The target is the EfeO-type cupredoxin-like domain-containing protein from Kiloniella.

Target sequence: MNLVGATGVLVASTRISTGVFVGGSTLAGLSSLTNAADNSREHTVEIRNLVFVPDVIEVCPGDKIRWINRDISPHTATALDGRWDTEELTLNQRRTLIVTKDMAGEYYCLFHPHMRGEIRLREKA

Starting minibinder: QPMTEEEFGREMYRLHREVQRKYRDNSAVRKVAIRELIKLALSPDREAALREARALIAELERDPEGFVRRMREKNAAEEAAQ

Structure prediction before any mutation:
């Protein structure tokens, strides 16, 4: 019954977010978080002054792209071929999409079609 | 009552989403329809553009193949005139 040793080994990935807590069940929840953050990267695209920033990103399938609207005007990021869409984002709203191979290509804002962005897939060995 | 920019954008957004969902499995129709809706979203005459967008969607629902053919002919004629 040496629970202390086991706890010490697993604690490195623990973050207590429920406040009261101090418990072994937190490790199960953190295992889920650890899995989600393992090799995936998260890329942020800000939308401000009617521009996607950055307007071109290189990503791998399985990565995440988070769009955040910093304009008062509503925006979307919508694929030119209609395959994907963030839905409407009002000021400071954000939407995260998981990159699939089908997402490569140009996208636009449906409210402001002059706004262009591009997702490029990066080769990975 | 004049349509605001936000009201126009929301209506055009809803029409885009309808086409994306209804014609998910018909990429030829979907691509042509979406590109026409994008052109209309850039139009300075919002009320006329929205009327035309709704008319195009109604035509599309009646005859999808005829719709695609007509839009391609229209676009070719516009390119020749430029």
């Amino acid at each position: 019954m040496n629970l202390v040793g086991a706890t010490g080994v697993l604690v490195a990935s623990t973050r207590i977010s429920t406040g009261v807590f101090v418990g072994g069940s937190t490790l199960a929840g953190l295992s889920s978080l650890t899995n989600a953050a393992d090799n995936s990267r998260e890329h942020t695209v800000e939308i401000r002054n009617l521009v996607f920033v950055p307007d071109v990103i290189e990503v791998c399938p399985g990565d995440k792209i988070r769009w955040i609207n910093r304009d008062i005007s509503p925006h979307t990021a919508t694929a030119l071929d209609g395959r994907w869409d963030t839905e409407e984002l009002t000021l400071n709203q954000r939407r995260t999409l998981i990159v699939t191979k089908d997402m490569a290509g140009e996208y636009y804002c449906l409210f402001h079609p002059h706004m262009r962005g591009e997702i490029r897939l990066r080769e990975k060995a | 009552q004049p349509m605001t920019e936000e009201e126009f954008g929301r209506e055009m957004y809803r029409l885009h989403r309808e086409v994306q969902r209804k014609y998910r499995d018909n990429s030829a129709v979907r691509k042509v329809a979406i590109r026409e809706l994008i052109k209309l979203a850039l139009s300075p005459d919002r009320e006329a553009a929205l009327r035309e967008a709704r008319a195009l969607i109604a035509e599309l629902e009646r005859d999808p193949e005829g719709f695609v053919r007509r839009m391609r002919e229209k676009n070719a004629a516009e390119e020749a005139a430029q």

All structures, and the effects of every sequence change, are inferred from computational predictions rather than measured.

In the first trial, E6A, H16L, R35V and L42G together presumably make the binder inferior to its parent, the starting design. In the parent, H16 on helix 1 rests against the target's L110, and L42 on helix 2 against the target's P113 and H114; E6 and R35 have no steady partners. The variant cannot be placed reliably on the target. Stripping away the side chain at 42 may contribute, but no mutation can be singled out.

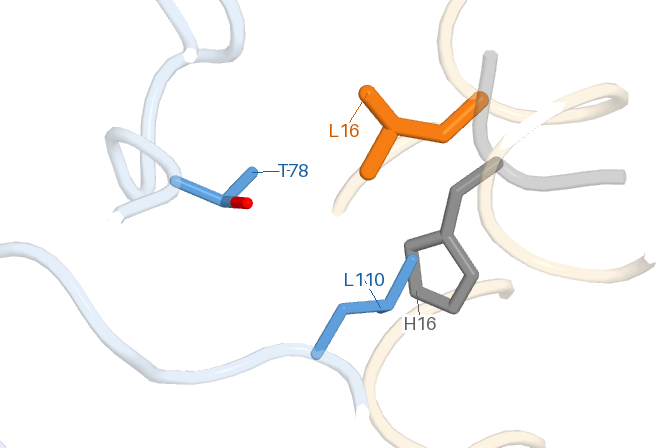
The binder's H16L, with the old side chain in gray, the new one in orange, and the target's T78 and L110 in blue. Only one of the repeated predictions is pictured each time, with dashes for its possible hydrogen bonds; the text follows the consensus of the predictions, so the two can differ.

Predicted affinity for the G9M variant stays about the same. The glycine, on helix 1, only grazes the target's F111, whereas methionine lies against it. Meanwhile the binder's Y13 loses contact with the target's E87. The added nonpolar contact brings no net benefit, and the mutation is set aside.

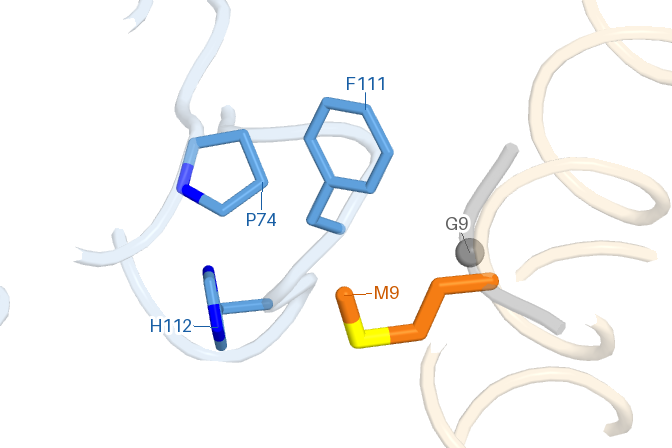
G9M near the target's P74, F111 and H112.

Judged against the parent, the K31R variant's modelled hold is neither firmer nor looser. The lysine on helix 2 leans on the target's D81, which arginine scarcely reaches despite carrying the same charge. Gains and losses elsewhere may cancel: the binder's R10 meets the target's F111, for example, while its R30 gives up a hydrogen bond to the D81 backbone. Lysine stays.

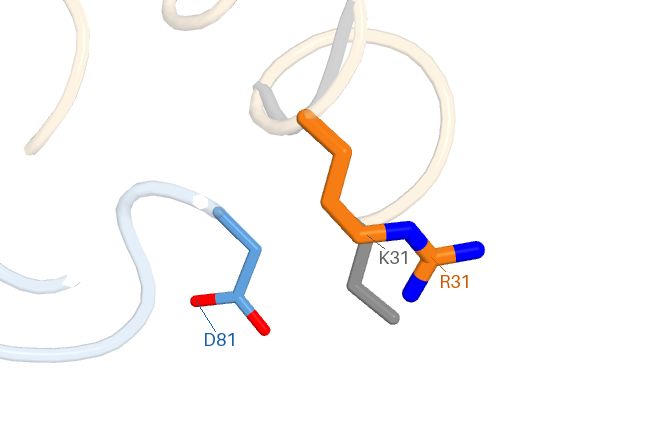
K31R beside the target's D81, with the old binder laid onto the new pose.

The short version for E5I, R17F and L42H: likely worse binding. No dependable pose emerges. In the parent, E5 merely brushes the target's H112, but R17 forms salt bridges with the target's D85 and E87, which phenylalanine cannot replace. That is a plausible cost, although the trial also puts a more polar side chain where L42 meets the target's P113 and H114.

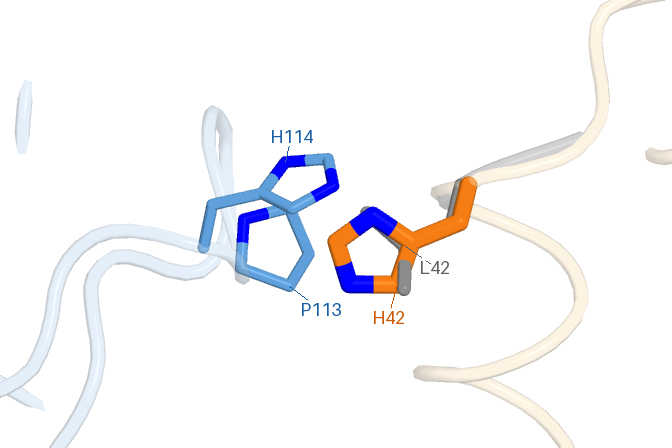
L42H near the target's P113 and H114, with the variant laid onto the parent's pose.

The binder is next changed by H16I alone, and what follows for predicted binding is impairment. Histidine sits against the target's L110, and isoleucine might seem a natural partner for a leucine, yet the variant has no convincing placement. Hydrophobicity is evidently insufficient here; a side chain that branches close to the backbone may fit poorly.

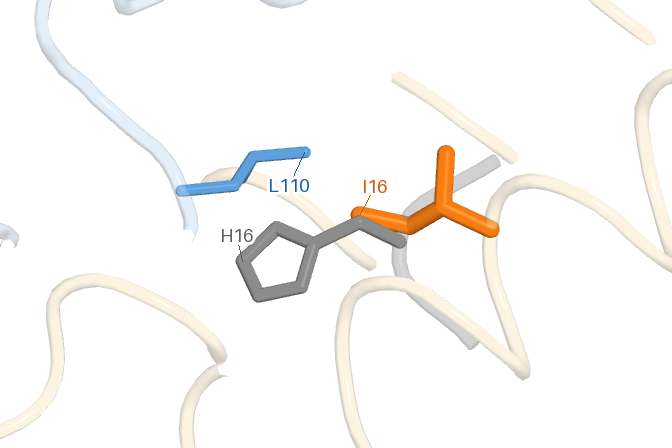
H16I beside the target's L110.

If R10K, H16N and A41L are engineered into the binder, the target is expected to find it a looser partner. The mutations alter R10, which forms a salt bridge with the target's E88, along with H16 beside the target's L110 and A41 at the edge of its P113. Lysine keeps the charge with less reach, and asparagine offers less surface than histidine, but without a trustworthy pose the cause remains open.

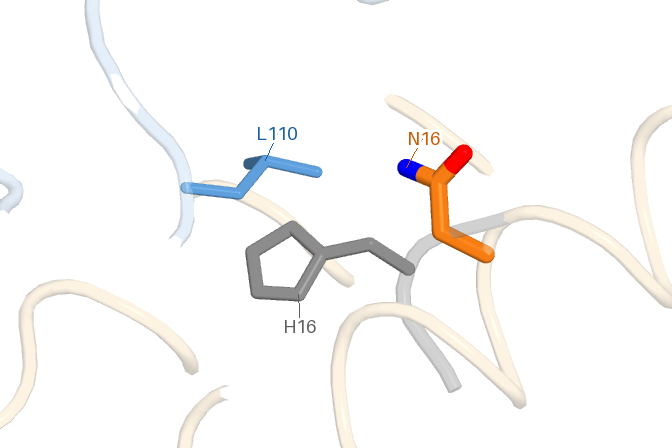
H16N beside the target's L110.

In terms of binding the target, Q20Y presumably makes the binder inferior to the parent. Glutamine, on helix 1, lies against G82 in a target loop, and with tyrosine the complex is no longer modelled with confidence. A large, rigid ring may be hard to accommodate so close to the target's backbone.

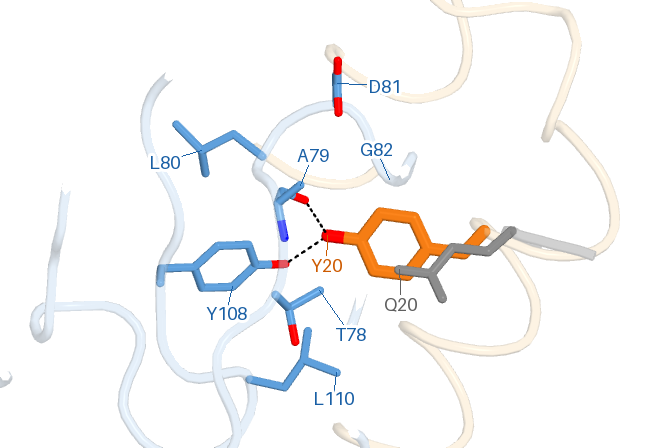
Q20Y with the target's T78 to G82, Y108 and L110.

Predicted affinity for the variant carrying H16K, Q20K and L42V is essentially unchanged. Both lysines find acidic partners on the target: K16 pairs with D85 while still touching L110, and K20 pairs with E87. The pose shifts, and V42 meets the target's Y108 instead of P113 and H114. However, the binder's R10 and R17 lose their bridges to the target's E88 and D85, respectively. One set of ion pairs seems simply to replace another, and the starting design remains the parent.

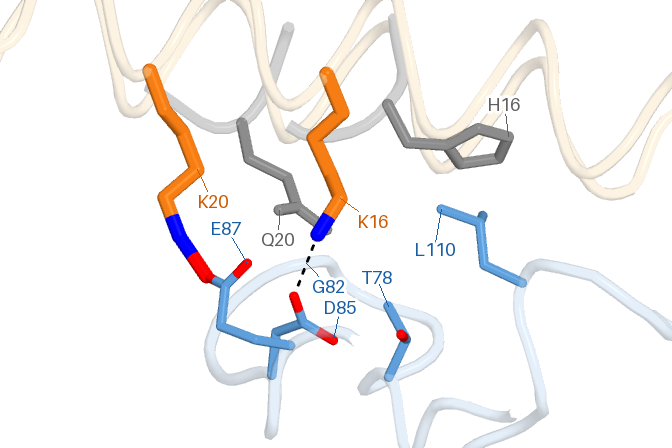
H16K and Q20K with the target's D85, E87 and L110.

With G9R, Y23F, L37Y and A41M, the binder's modelled hold is far firmer than the parent's. R9 lies along the target's F111 and H112, hydrogen bonding to H112 and to the backbone of F111. Y37, replacing a leucine with no steady contact, presses on the target's L110 and hydrogen bonds to its backbone. M41 covers the target's F111 and P113, where alanine hardly reached the proline. Position 23 stays out of the interface.

Some contacts with the target's D81, G82 and E87 lapse, but both helices now grip its L110 to P113 loop more fully. Nonpolar burial combined with backbone hydrogen bonds probably explains the gain, though the credit belongs to the set. This variant becomes the parent.

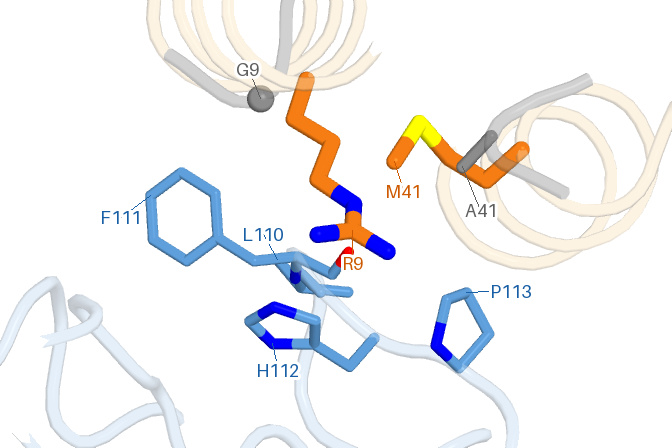
G9R and A41M with the target's L110, F111, H112 and P113.

The short version for A33M, I34T and L42S: likely much better binding. On helix 2, position 34 exchanges the target's T78 and L110 for Y108, which the binder's Y37 now touches too. M33 has no steady partner, and S42 gives up leucine's contacts with the target's P113 and H114. The binder's R9 and Y13 each lose a hydrogen bond. Engaging Y108 may help, but the contacts do not readily explain so large a gain. All three mutations are carried forward.

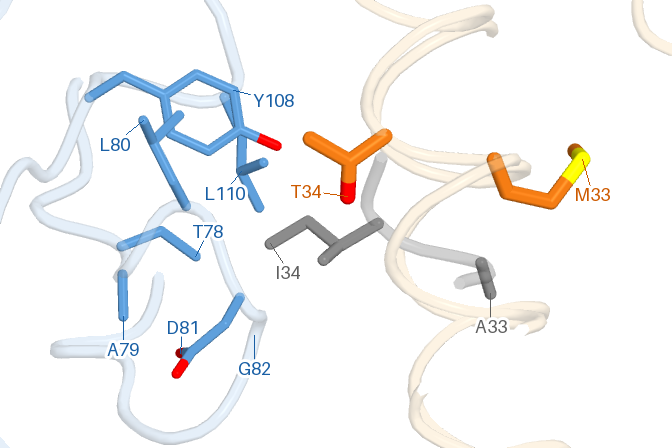
I34T and A33M with the target's T78 to G82, Y108 and L110.

The new parent is changed by Y13W, Y37I and M41V, and the predicted result is severe impairment, with no reliable pose. All three original residues lie on the target's patch of Y108, L110, F111 and P113. Isoleucine cannot supply Y37's hydrogen bond, valine lacks methionine's reach, and tryptophan may crowd the site at 13. Any of these could contribute.

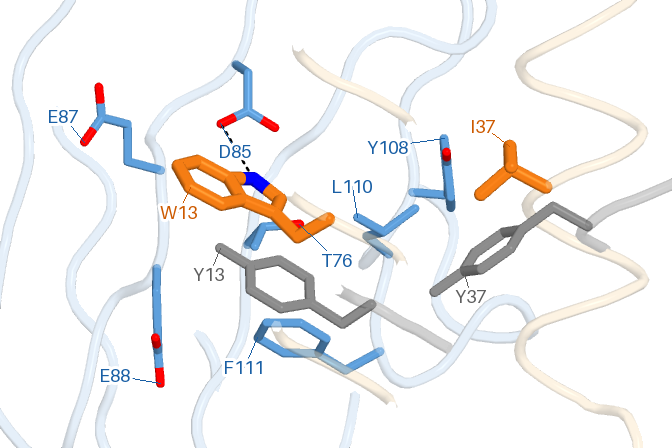
Y13W and Y37I with target residues including Y108, L110 and F111.

If R9E, H16F and Q20I are introduced, the target is expected to find the binder a looser partner. Glutamate only skims the target's F111 and H112, losing arginine's packing and backbone hydrogen bond. F16 rests on the target's L110 but lacks the hydrogen bond to its Y108 that histidine makes in this parent, while position 20 remains marginal. The lost hydrogen bonds may matter, as may a negative charge facing an already acidic site.

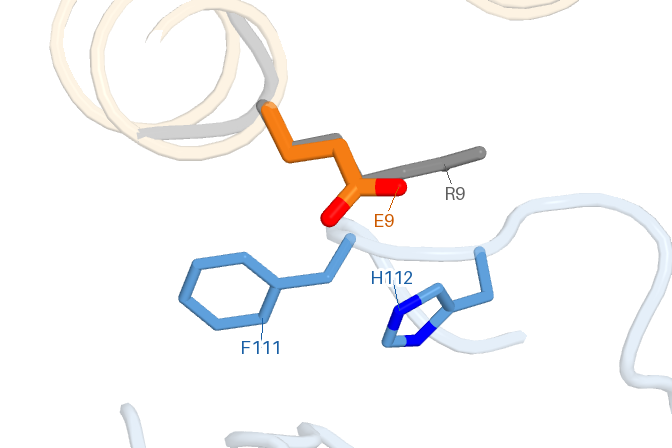
R9E near the target's F111 and H112, with the old binder laid onto the new pose.

R10Q, R17K and Y37I presumably make the binder far inferior to the parent. Q10 loses both the salt bridge to the target's E88 and the contact with its F111, and K17 no longer reaches its L110. I37 still touches L110, but neither bonds to its backbone nor meets the target's Y108, and the pose shifts. Each replacement is shorter than the original, suggesting that reach matters alongside charge and hydrophobicity.

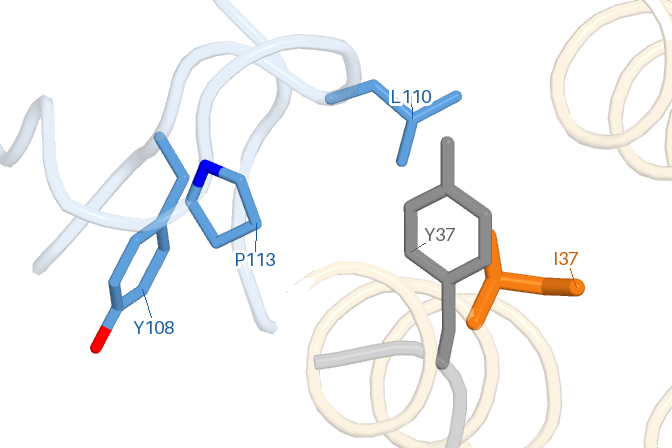
Y37I with the target's Y108, L110 and P113.

Predicted affinity for the variant with R9Y, Y13A and M41A goes down sharply. Y9 keeps contact with the target's F111 but loses the backbone hydrogen bond and the contact with H112. A13 still touches the target's L110 and F111, whereas A41 retains only its P113. A regained salt bridge from the binder's R17 to the target's D85 does not compensate. The alanines probably bury much less surface, even where their partners stay the same.

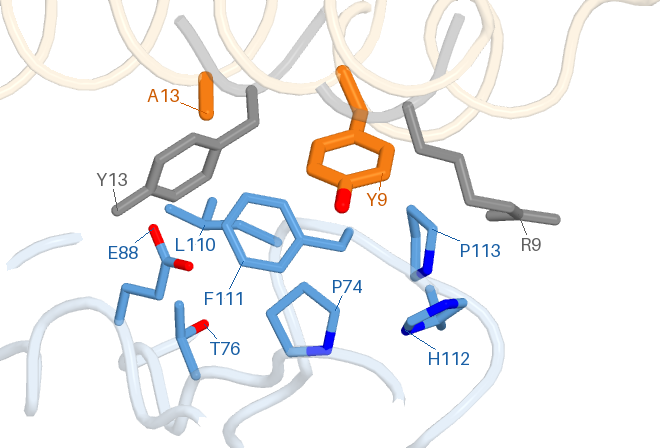
Y13A and R9Y with target residues including L110, F111, H112 and P113.

With Y13L, H16M and Q20H, the computed hold is far looser than the parent's. In the parent, Y13 spans the target's L110 and F111, H16 hydrogen bonds to its Y108, and Q20 just brushes its G82. The variant's placement is too uncertain to reveal new contacts. Loss of the aromatic ring at 13 is one possible cause, but this trial cannot separate the three mutations.

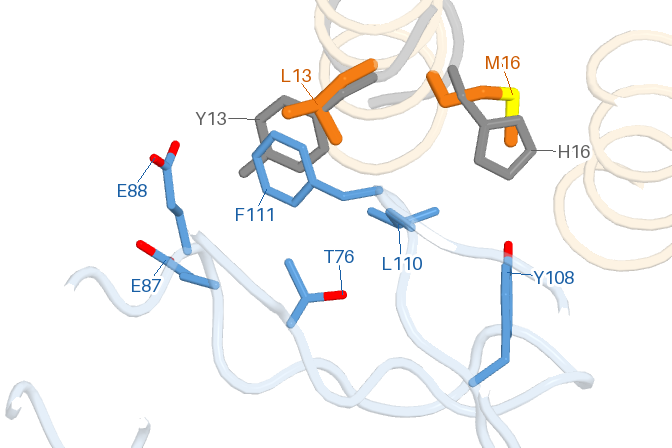
Y13L and H16M with target residues including Y108, L110 and F111.

The short version for H16M alone: likely better binding. Methionine gives up the hydrogen bond and only lightly touches the target's Y108 and L110, so its own contacts explain little. The gains appear elsewhere, as the binder's R17 bridges to the target's D85, and its R30 and K31 settle against the target's G82 and D81. A flexible, unbranched side chain may let the helices seat better. H16M joins the parent, and its success suggests that the preceding loss involves Y13L, Q20H or both.

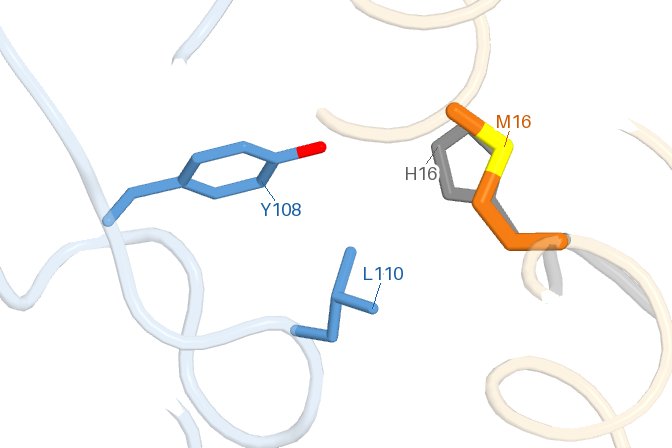
H16M near the target's Y108 and L110.

This parent is changed by Y13A, K31D, Y37Q and R46E, and what follows for predicted binding is a large impairment. Q37 keeps the hydrogen bond to the target's L110 backbone and the contact with P113, but no longer lies against Y108 or L110. A13 again touches the target's L110 and F111, while the binder's R10 and M41 both leave F111. D31 loses contact with the target's D81, possibly through charge repulsion, and position 46 on helix 3 has no partner either way. Preserving the hydrogen bond at 37 is not enough in this combination, and the parent is retained.

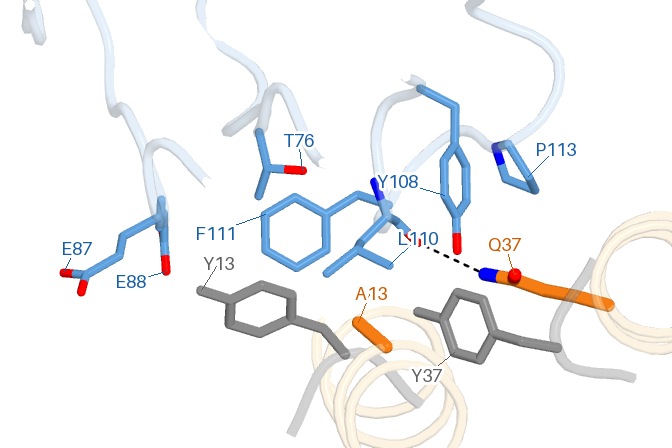
Y37Q and Y13A with target residues including Y108, L110, F111 and P113.

The best design overall carries G9R, H16M, Y23F, A33M, I34T, L37Y, A41M and L42S. Its interface is modelled with confidence, and it is predicted to bind far better than the starting design.

Final sequence: QPMTEEEFRREMYRLMREVQRKFRDNSAVRKVMTREYIKLMSSPDREAALREARALIAELERDPEGFVRRMREKNAAEEAAQ

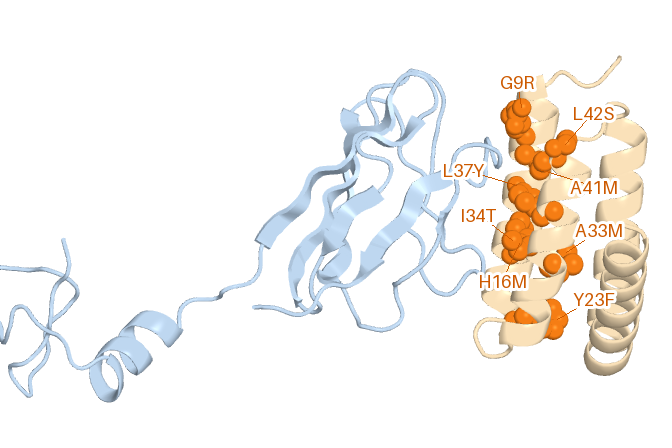
The whole final complex, with the target in pale blue, the binder in pale orange, and side chains that differ from the start as orange spheres.

The predictions favor a binder that covers the target's Y108, L110, F111 and P113 with large side chains while hydrogen bonding to the backbone of that patch. Arginine at 9 and tyrosine at 37 each do both jobs, and tyrosine at 13 and methionine at 41 extend the cover. The binder's T34 and I38 rest on the target's Y108, with T34 also bonding to the backbone of its L80. Around this core, basic side chains suit the target's acidic loops: the binder's R10 pairs with E88, its R17 pairs with D85, and its R30 and K31 lie against D81. Methionine is favored at 16, and position 42 need not touch the target.

The predictions disfavor isoleucine at 16 and tyrosine at 20, each tested alone in the starting design, and give no reward for merely exchanging one salt bridge for another. Above all, they argue against combinations that replace Y13 or Y37, since every one of the largest losses removes at least one of these tyrosines.